The target was a DUF4440 domain-containing protein from Myxococcaceae: MRNPRSVEDVQALLSLEQAIVRAIHARDTQSLKNFMAEDFVLRGAGAEESDRAAFLTAISTLEADILSLETQNVRAHVFGETGILTGTQLARVRMADGTIINDISEFADVCQRRDGRWWVVLAHSITIPEPAPSPPA

The starting design was an 84-residue minibinder: MTAREKLLRRIAFLAGYSPEMREQARRLRRLAERMGDAELRREIRRLIRAALRGPPPPARFEFGMRRELERQERELEREEEEER

Backbone model:
Amino acid sequence: MRNPRSVEDVQALLSLEQAIVRAIHARDTQSLKNFMAEDFVLRGAGAEESDRAAFLTAISTLEADILSLETQNVRAHVFGETGILTGTQLARVRMADGTIINDISEFADVCQRRDGRWWVVLAHSITIPEPAPSPPA
Amino acid sequence: MTAREKLLRRIAFLAGYSPEMREQARRLRRLAERMGDAELRREIRRLIRAALRGPPPPARFEFGMRRELERQERELEREEEEER
């Protein structure tokens, strides 16, 4: 059985991830400033990196509707003062032209405990293609 | 949907891709009333290529938009070839 502190840390990290997803869906950049460290780094495919300011600007200026934003198979791993969240994000977005994008991405969020609370300090995600249909038997 | 309507929808998609593309797309949308379809298609294609050469939207908030732009660019390329 896990010790009580480890259980508490896992629950705190899982709650943090849920709060971040809700804030992105709502475009609540003020809440996101309370979850993502000032030195936050966001990395995507192809070695592109963004800082917190760029990420918040993209959220506040997006000209699309986030119809749904969910996560699945979220796991939290605690290594002392570091926590790592992994999971799958599913997004359904309606663009201004009416195009519906159904996006699936895999992510890892690296968190640090600072002054008794968890902060996301790095996020890495990559879009994955939809599974191909199974071939006929 | 008409060819003109499809081109106007392509401009609207670009406006959602990034703040830089939003400004360019809105400018092109205003100019589109004075362009024929062939000229408008070329300008949209030029903007899409510029967007694809630049940095993508931040990850996790990108939502597969870059892949969709790549698909649209190939469609516009085929349409230009058909005009010959």

The site combined a nonpolar surface (target Phe55, Ala58, Ile59, Ile66, Val93, Met95) with polar residues such as target Glu63, Gln89, Asp97 and Asp109. The binder met it with helices 1, 2 and 4 and the loop preceding helix 4. None of these binders was made or assayed, so all structures and binding effects are predictions. Each mutant was compared with the baseline, the best design up to that point.

G16A added a methyl group in helix 1, where Gly16 had only grazed target Leu62, Glu63 and Met95. Predicted affinity stayed level, and the change was dropped. Ala16 rested against target Glu63 and binder Glu68 reached target Thr99, with no evident benefit.

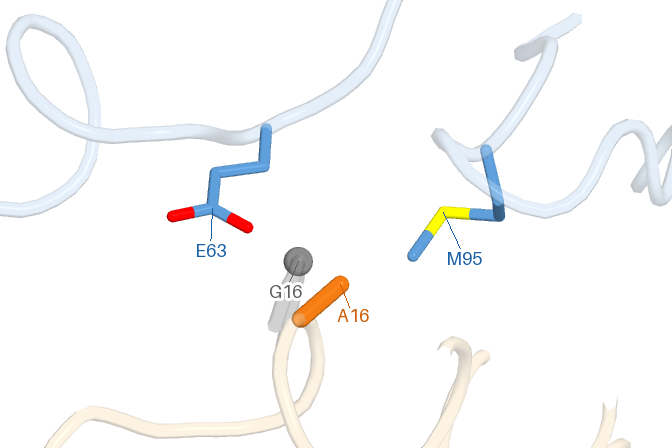
G16A beside target Glu63 and Met95, with the old residue in gray, the new one in orange and the target's residues in blue. Here and below, any dashes link polar atoms that lie close in one sampled model; only those that persist from model to model count as bonds in the text.

R26Q replaced a helix 2 arginine that formed a salt bridge with target Glu63. Computed binding hardly moved, and Arg26 stayed. The glutamine found no lasting partner, but binder Arg22 also paired with that glutamate and may have sufficed.

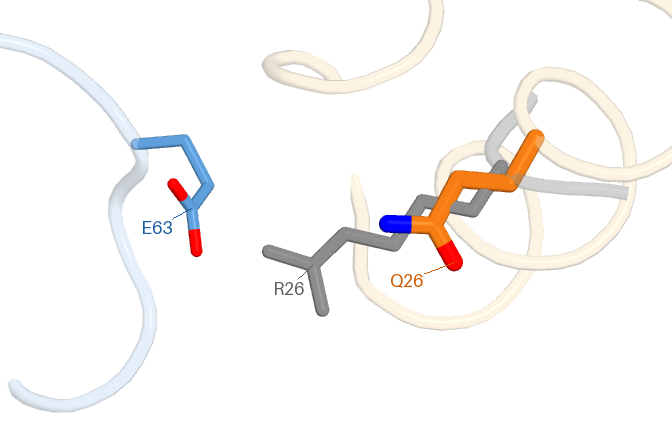
R26Q with target Glu63.

Q24A shortened a helix 2 residue that had no regular contact with the target. The change was expected to be neutral and was not kept. Ala24 made no contact either, and binder Pro56 left target Glu48 at no apparent cost.

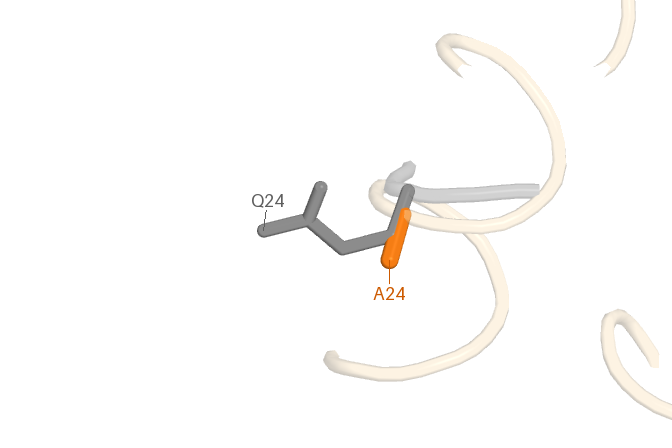
Q24A, with no target residue near enough to draw.

F63E put a charge in helix 4, where Phe63 had lain against target Ile66, Ala91 and Val93. Predicted affinity rose sharply, and this mutant became the baseline. The glutamate sat elsewhere, against target Thr127, and hydrogen-bonded to its backbone. The loop contacts shifted too: binder Pro58 traded target Phe55 for Ala54, while binder Arg60 gained target Leu42 and Phe55 and lost a salt bridge to Glu17. The benefit probably came from this reseating as well as the new hydrogen bond.

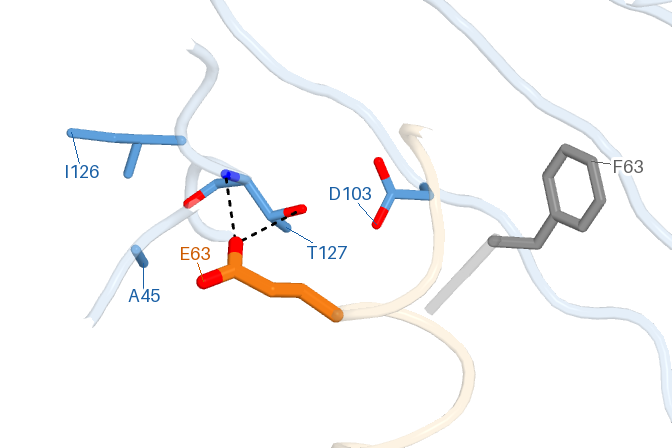
F63E, with the old binder laid onto the new pose, near target Ala45, Asp103, Ile126 and Thr127.

G16K placed a long, positive side chain where glycine had brushed target Glu63 and Met95. It was expected to hurt badly and was rejected. No reliable binding arrangement emerged. Since alanine was tolerated, lysine may have been too large, despite the nearby negative charge.

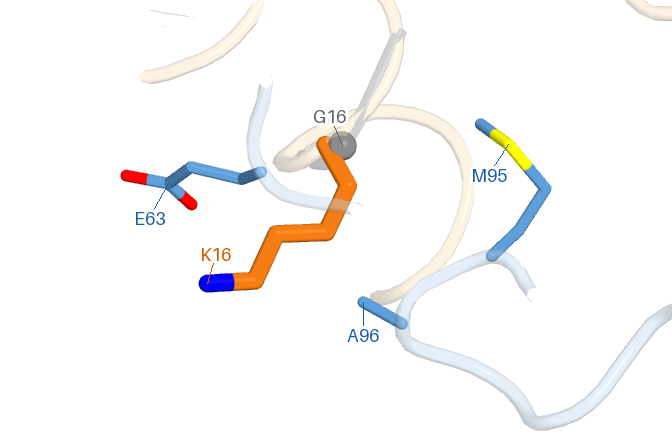
G16K laid onto the baseline pose, with target Glu63, Met95 and Ala96.

P58A removed a loop proline that touched target Ser50, Ala54 and Ala58. Computed binding went far down, so proline remained. The alanine kept only target Ala54, and binder Arg60 came off target Leu42 and Phe55, suggesting that the ring had helped position the loop.

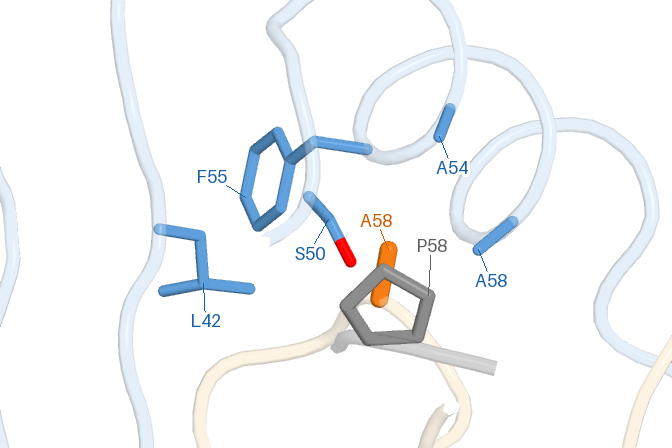
P58A among target Leu42, Ser50, Ala54, Phe55 and Ala58.

E68L changed a helix 4 glutamate lying along target Thr99 and Ile101. The mutant was predicted to bind much more weakly and was discarded. It could not be placed on the target with confidence, so there were no contacts to explain the loss.

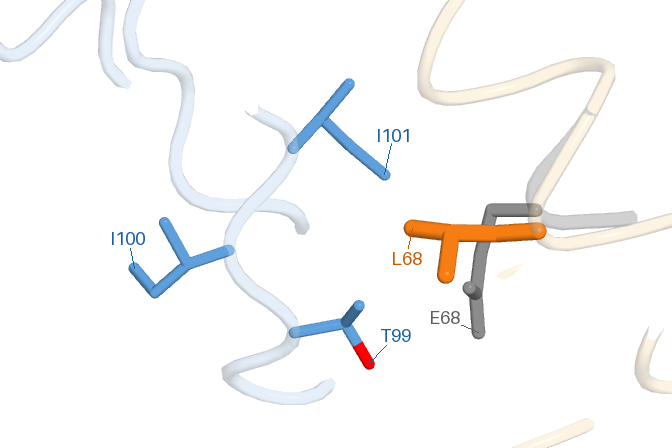
E68L laid onto the baseline pose, with target Thr99, Ile100 and Ile101.

P57Y put an aromatic ring at a loop position that had skimmed target Ala58. Predicted affinity was essentially unchanged, and the baseline stood. Tyr57 met target Ala58 and Leu62, but binder Phe13 and Arg22 lost packing against target Ile101 and Glu63, respectively, perhaps cancelling the gain.

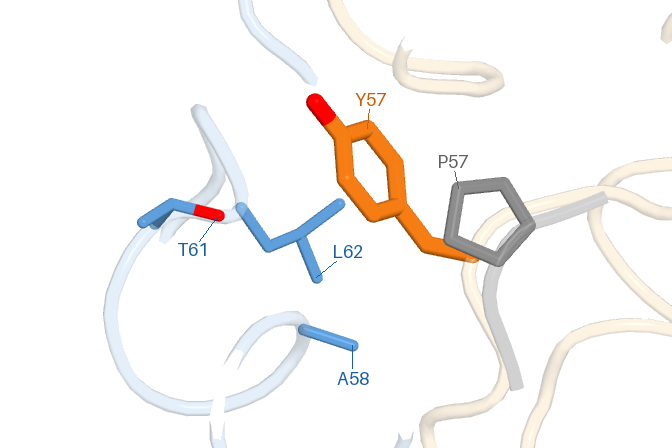
P57Y near target Ala58, Thr61 and Leu62.

R9V replaced the helix 1 arginine that hydrogen-bonded to the backbone of target Asp97. This was predicted to weaken binding greatly, and Arg9 stayed. The mutant had no dependable pose. Valine's side chain cannot donate that bond and suits helices poorly, and either could have mattered.

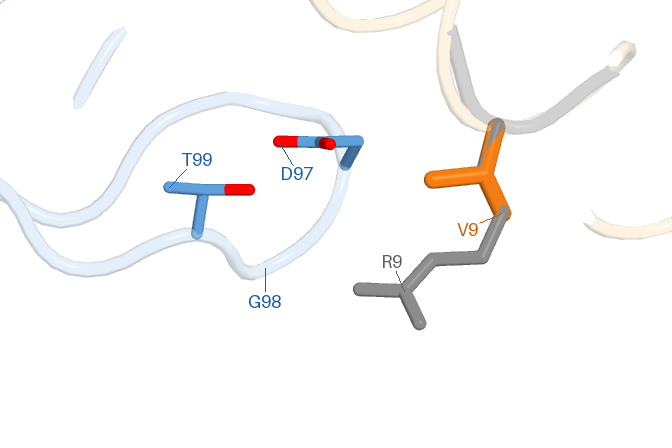
R9V laid onto the baseline pose, with target Asp97, Gly98 and Thr99.

F13Y added a hydroxyl to the helix 1 ring covering target Met95, Asp97, Thr99 and Ile101. Computed binding went up, and the change joined F63E in the baseline. Tyr13 kept all those partners except Ile101. A polar tip may suit this partly polar patch, although no new hydrogen bond appeared.

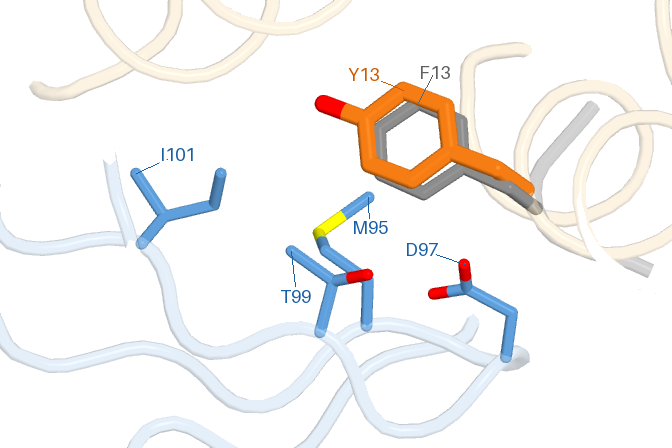
F13Y with target Met95, Asp97, Thr99 and Ile101.

R60I altered the loop arginine that leaned on target Leu42 and Phe55, made a backbone hydrogen bond to Gln89 and paired with Asp109. Predicted affinity fell steeply, and the change was rejected. Ile60 touched target Phe55 and Ile59 but made neither polar link. Binder Pro58 also left target Ser50, and helix 2 loosened its contact with target Glu63. Nonpolar packing apparently could not replace what arginine supplied.

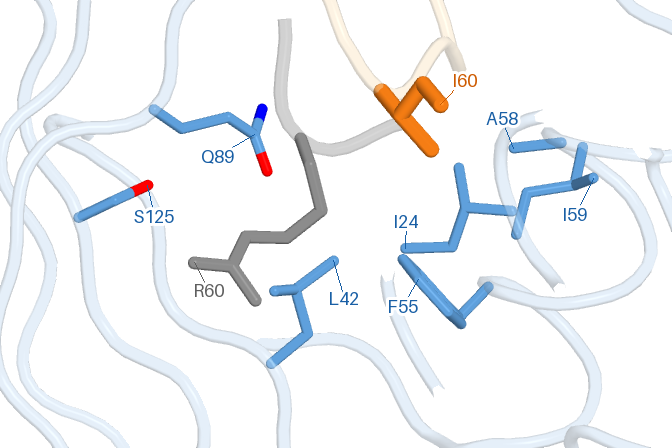
R60I among target Ile24, Leu42, Phe55, Ala58, Ile59, Gln89 and Ser125.

R60P swapped the same arginine, with its links to target Gln89 and Asp109, for a rigid ring. It was expected to hurt severely, so Arg60 remained. Like isoleucine, proline settled on target Phe55 and Ile59 and lost both links, again pointing to the polar interactions as the likely requirement.

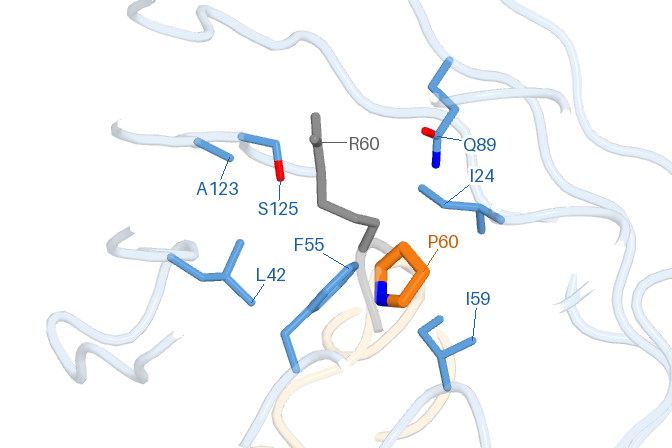
R60P among target Ile24, Leu42, Phe55, Ile59, Gln89, Ala123 and Ser125.

E63L exchanged the binder glutamate at target Thr127 for a nonpolar residue. Computed binding dropped a long way, and glutamate was retained. Leu63 went to target Val93, much as the original phenylalanine had, while binder Arg60 left target Leu42 and Phe55 for Phe107. A hydrophobic residue here seemed to draw the binder back toward its starting arrangement.

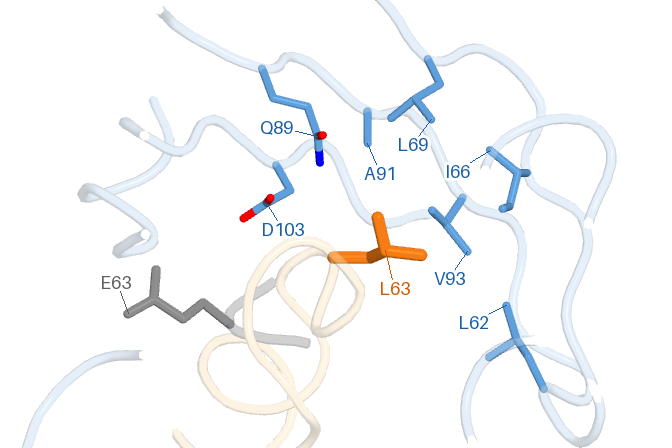
E63L, with the old binder laid onto the new pose, near target Leu62, Ile66, Leu69, Gln89, Ala91, Val93 and Asp103.

P58W brought a bulky ring to the proline's spot on target Ser50, Ala54 and Ala58. The mutant was predicted to bind far more weakly and was set aside. Trp58 touched only target Ala58, binder Arg60 lost target Leu42 and Gln89, and binder Ala12 left target Asp97. The bulk probably displaced the loop.

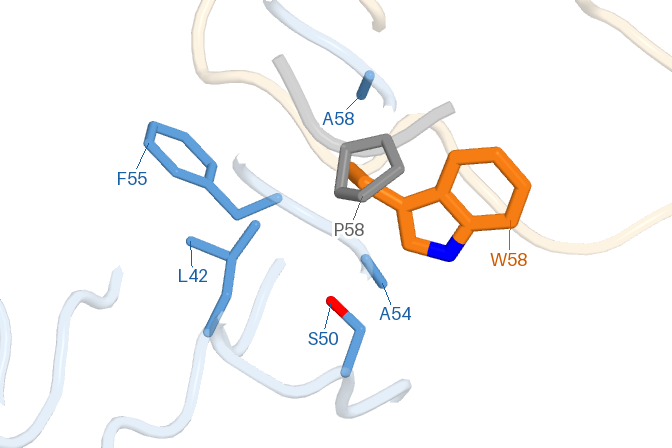
P58W with target Leu42, Ser50, Ala54, Phe55 and Ala58.

P58L put a medium-sized hydrophobic residue in place of the same proline. Predicted affinity fell heavily, leaving the baseline as it was. Leu58 held only target Ser50, and binder Arg60 lost target Leu42, Phe55 and Gln89. Nonpolar replacements of very different sizes had thus all disturbed Arg60, a plausible common cause.

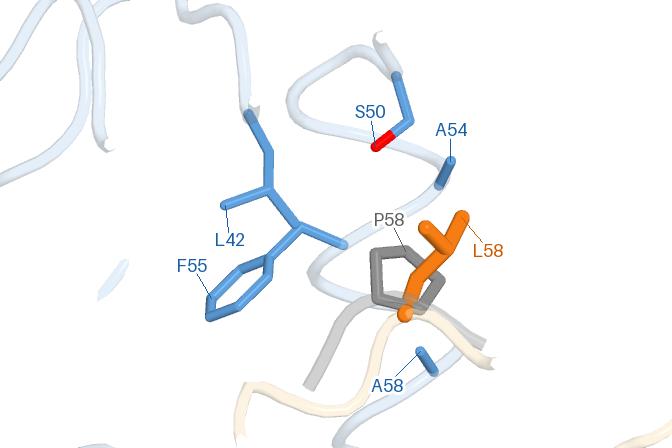
P58L with target Leu42, Ser50, Ala54, Phe55 and Ala58.

A59V enlarged a loop alanine that scarcely reached target Phe55 and Ile59. The change was predicted to strengthen binding and entered the baseline. Val59 nestled against target Ala58 and Ile59, and better filling of that nonpolar surface presumably outweighed binder Arg60's loss of target Phe55.

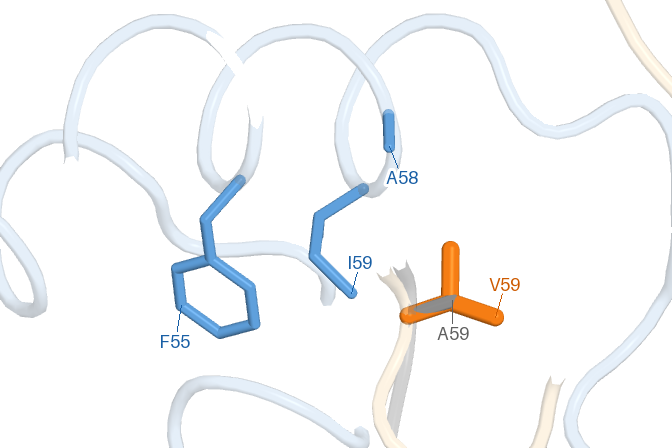
A59V beside target Phe55, Ala58 and Ile59.

P58R introduced a long, charged side chain where proline still touched target Ser50, Ala54 and Ala58. Computed binding was about the same, so the change was not adopted. Arg58 lay along target Leu42, Arg43 and Gly44 and hydrogen-bonded to the backbones of Ala45 and Glu48, while binder Arg60 traded target Leu42 for Phe55. These contacts, which the nonpolar replacements lacked, may have made up for losing proline.

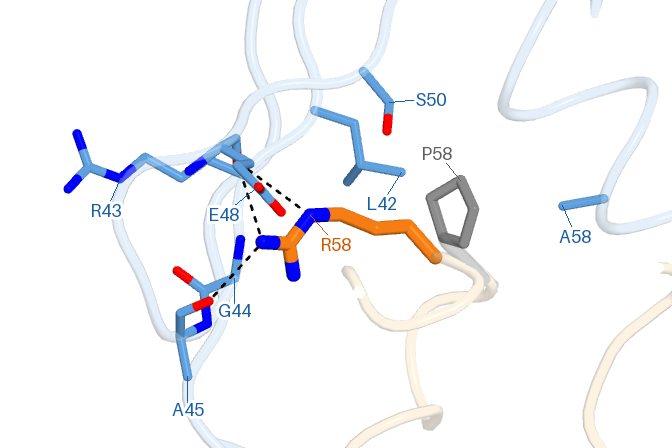
P58R among target Leu42, Arg43, Gly44, Ala45, Glu48, Ser50 and Ala58.

The best design overall carried F13Y, A59V and F63E, had a confidently modelled interface, and was predicted to bind much more tightly than the start: MTAREKLLRRIAYLAGYSPEMREQARRLRRLAERMGDAELRREIRRLIRAALRGPPPPVRFEEGMRRELERQERELEREEEEER

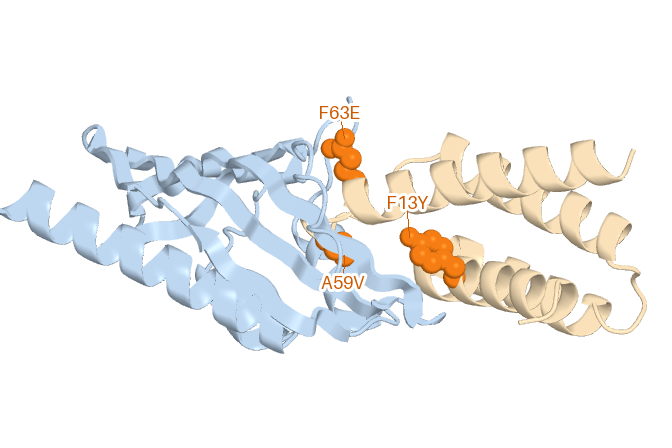
The final complex, with the target in pale blue, the binder in pale orange and the changed side chains as orange spheres.

For this target, the predictions favored glutamate at binder position 63, bonded to the backbone of target Thr127, over phenylalanine or leucine. The hydrophobic patch of target Ile66, Ala91 and Val93 was still covered in the final model, by binder Phe61. In the loop, they favored arginine at 60 for target Gln89 and Asp109, valine at 59 for the nonpolar helix face, and proline at 58, with arginine a comparable alternative. Along target Met95 to Ile101, they favored binder Arg9 as a hydrogen-bond donor, Tyr13 as an aromatic cover, and glutamate at 68.

The predictions argued against lysine at binder position 16 and against the nonpolar replacements tried at 9, 58, 60, 63 and 68. Extra packing at 16 or 57 brought no computed gain, and the salt bridge from 26 looked dispensable. Overall, they favored modest added packing that left the main polar anchors in place.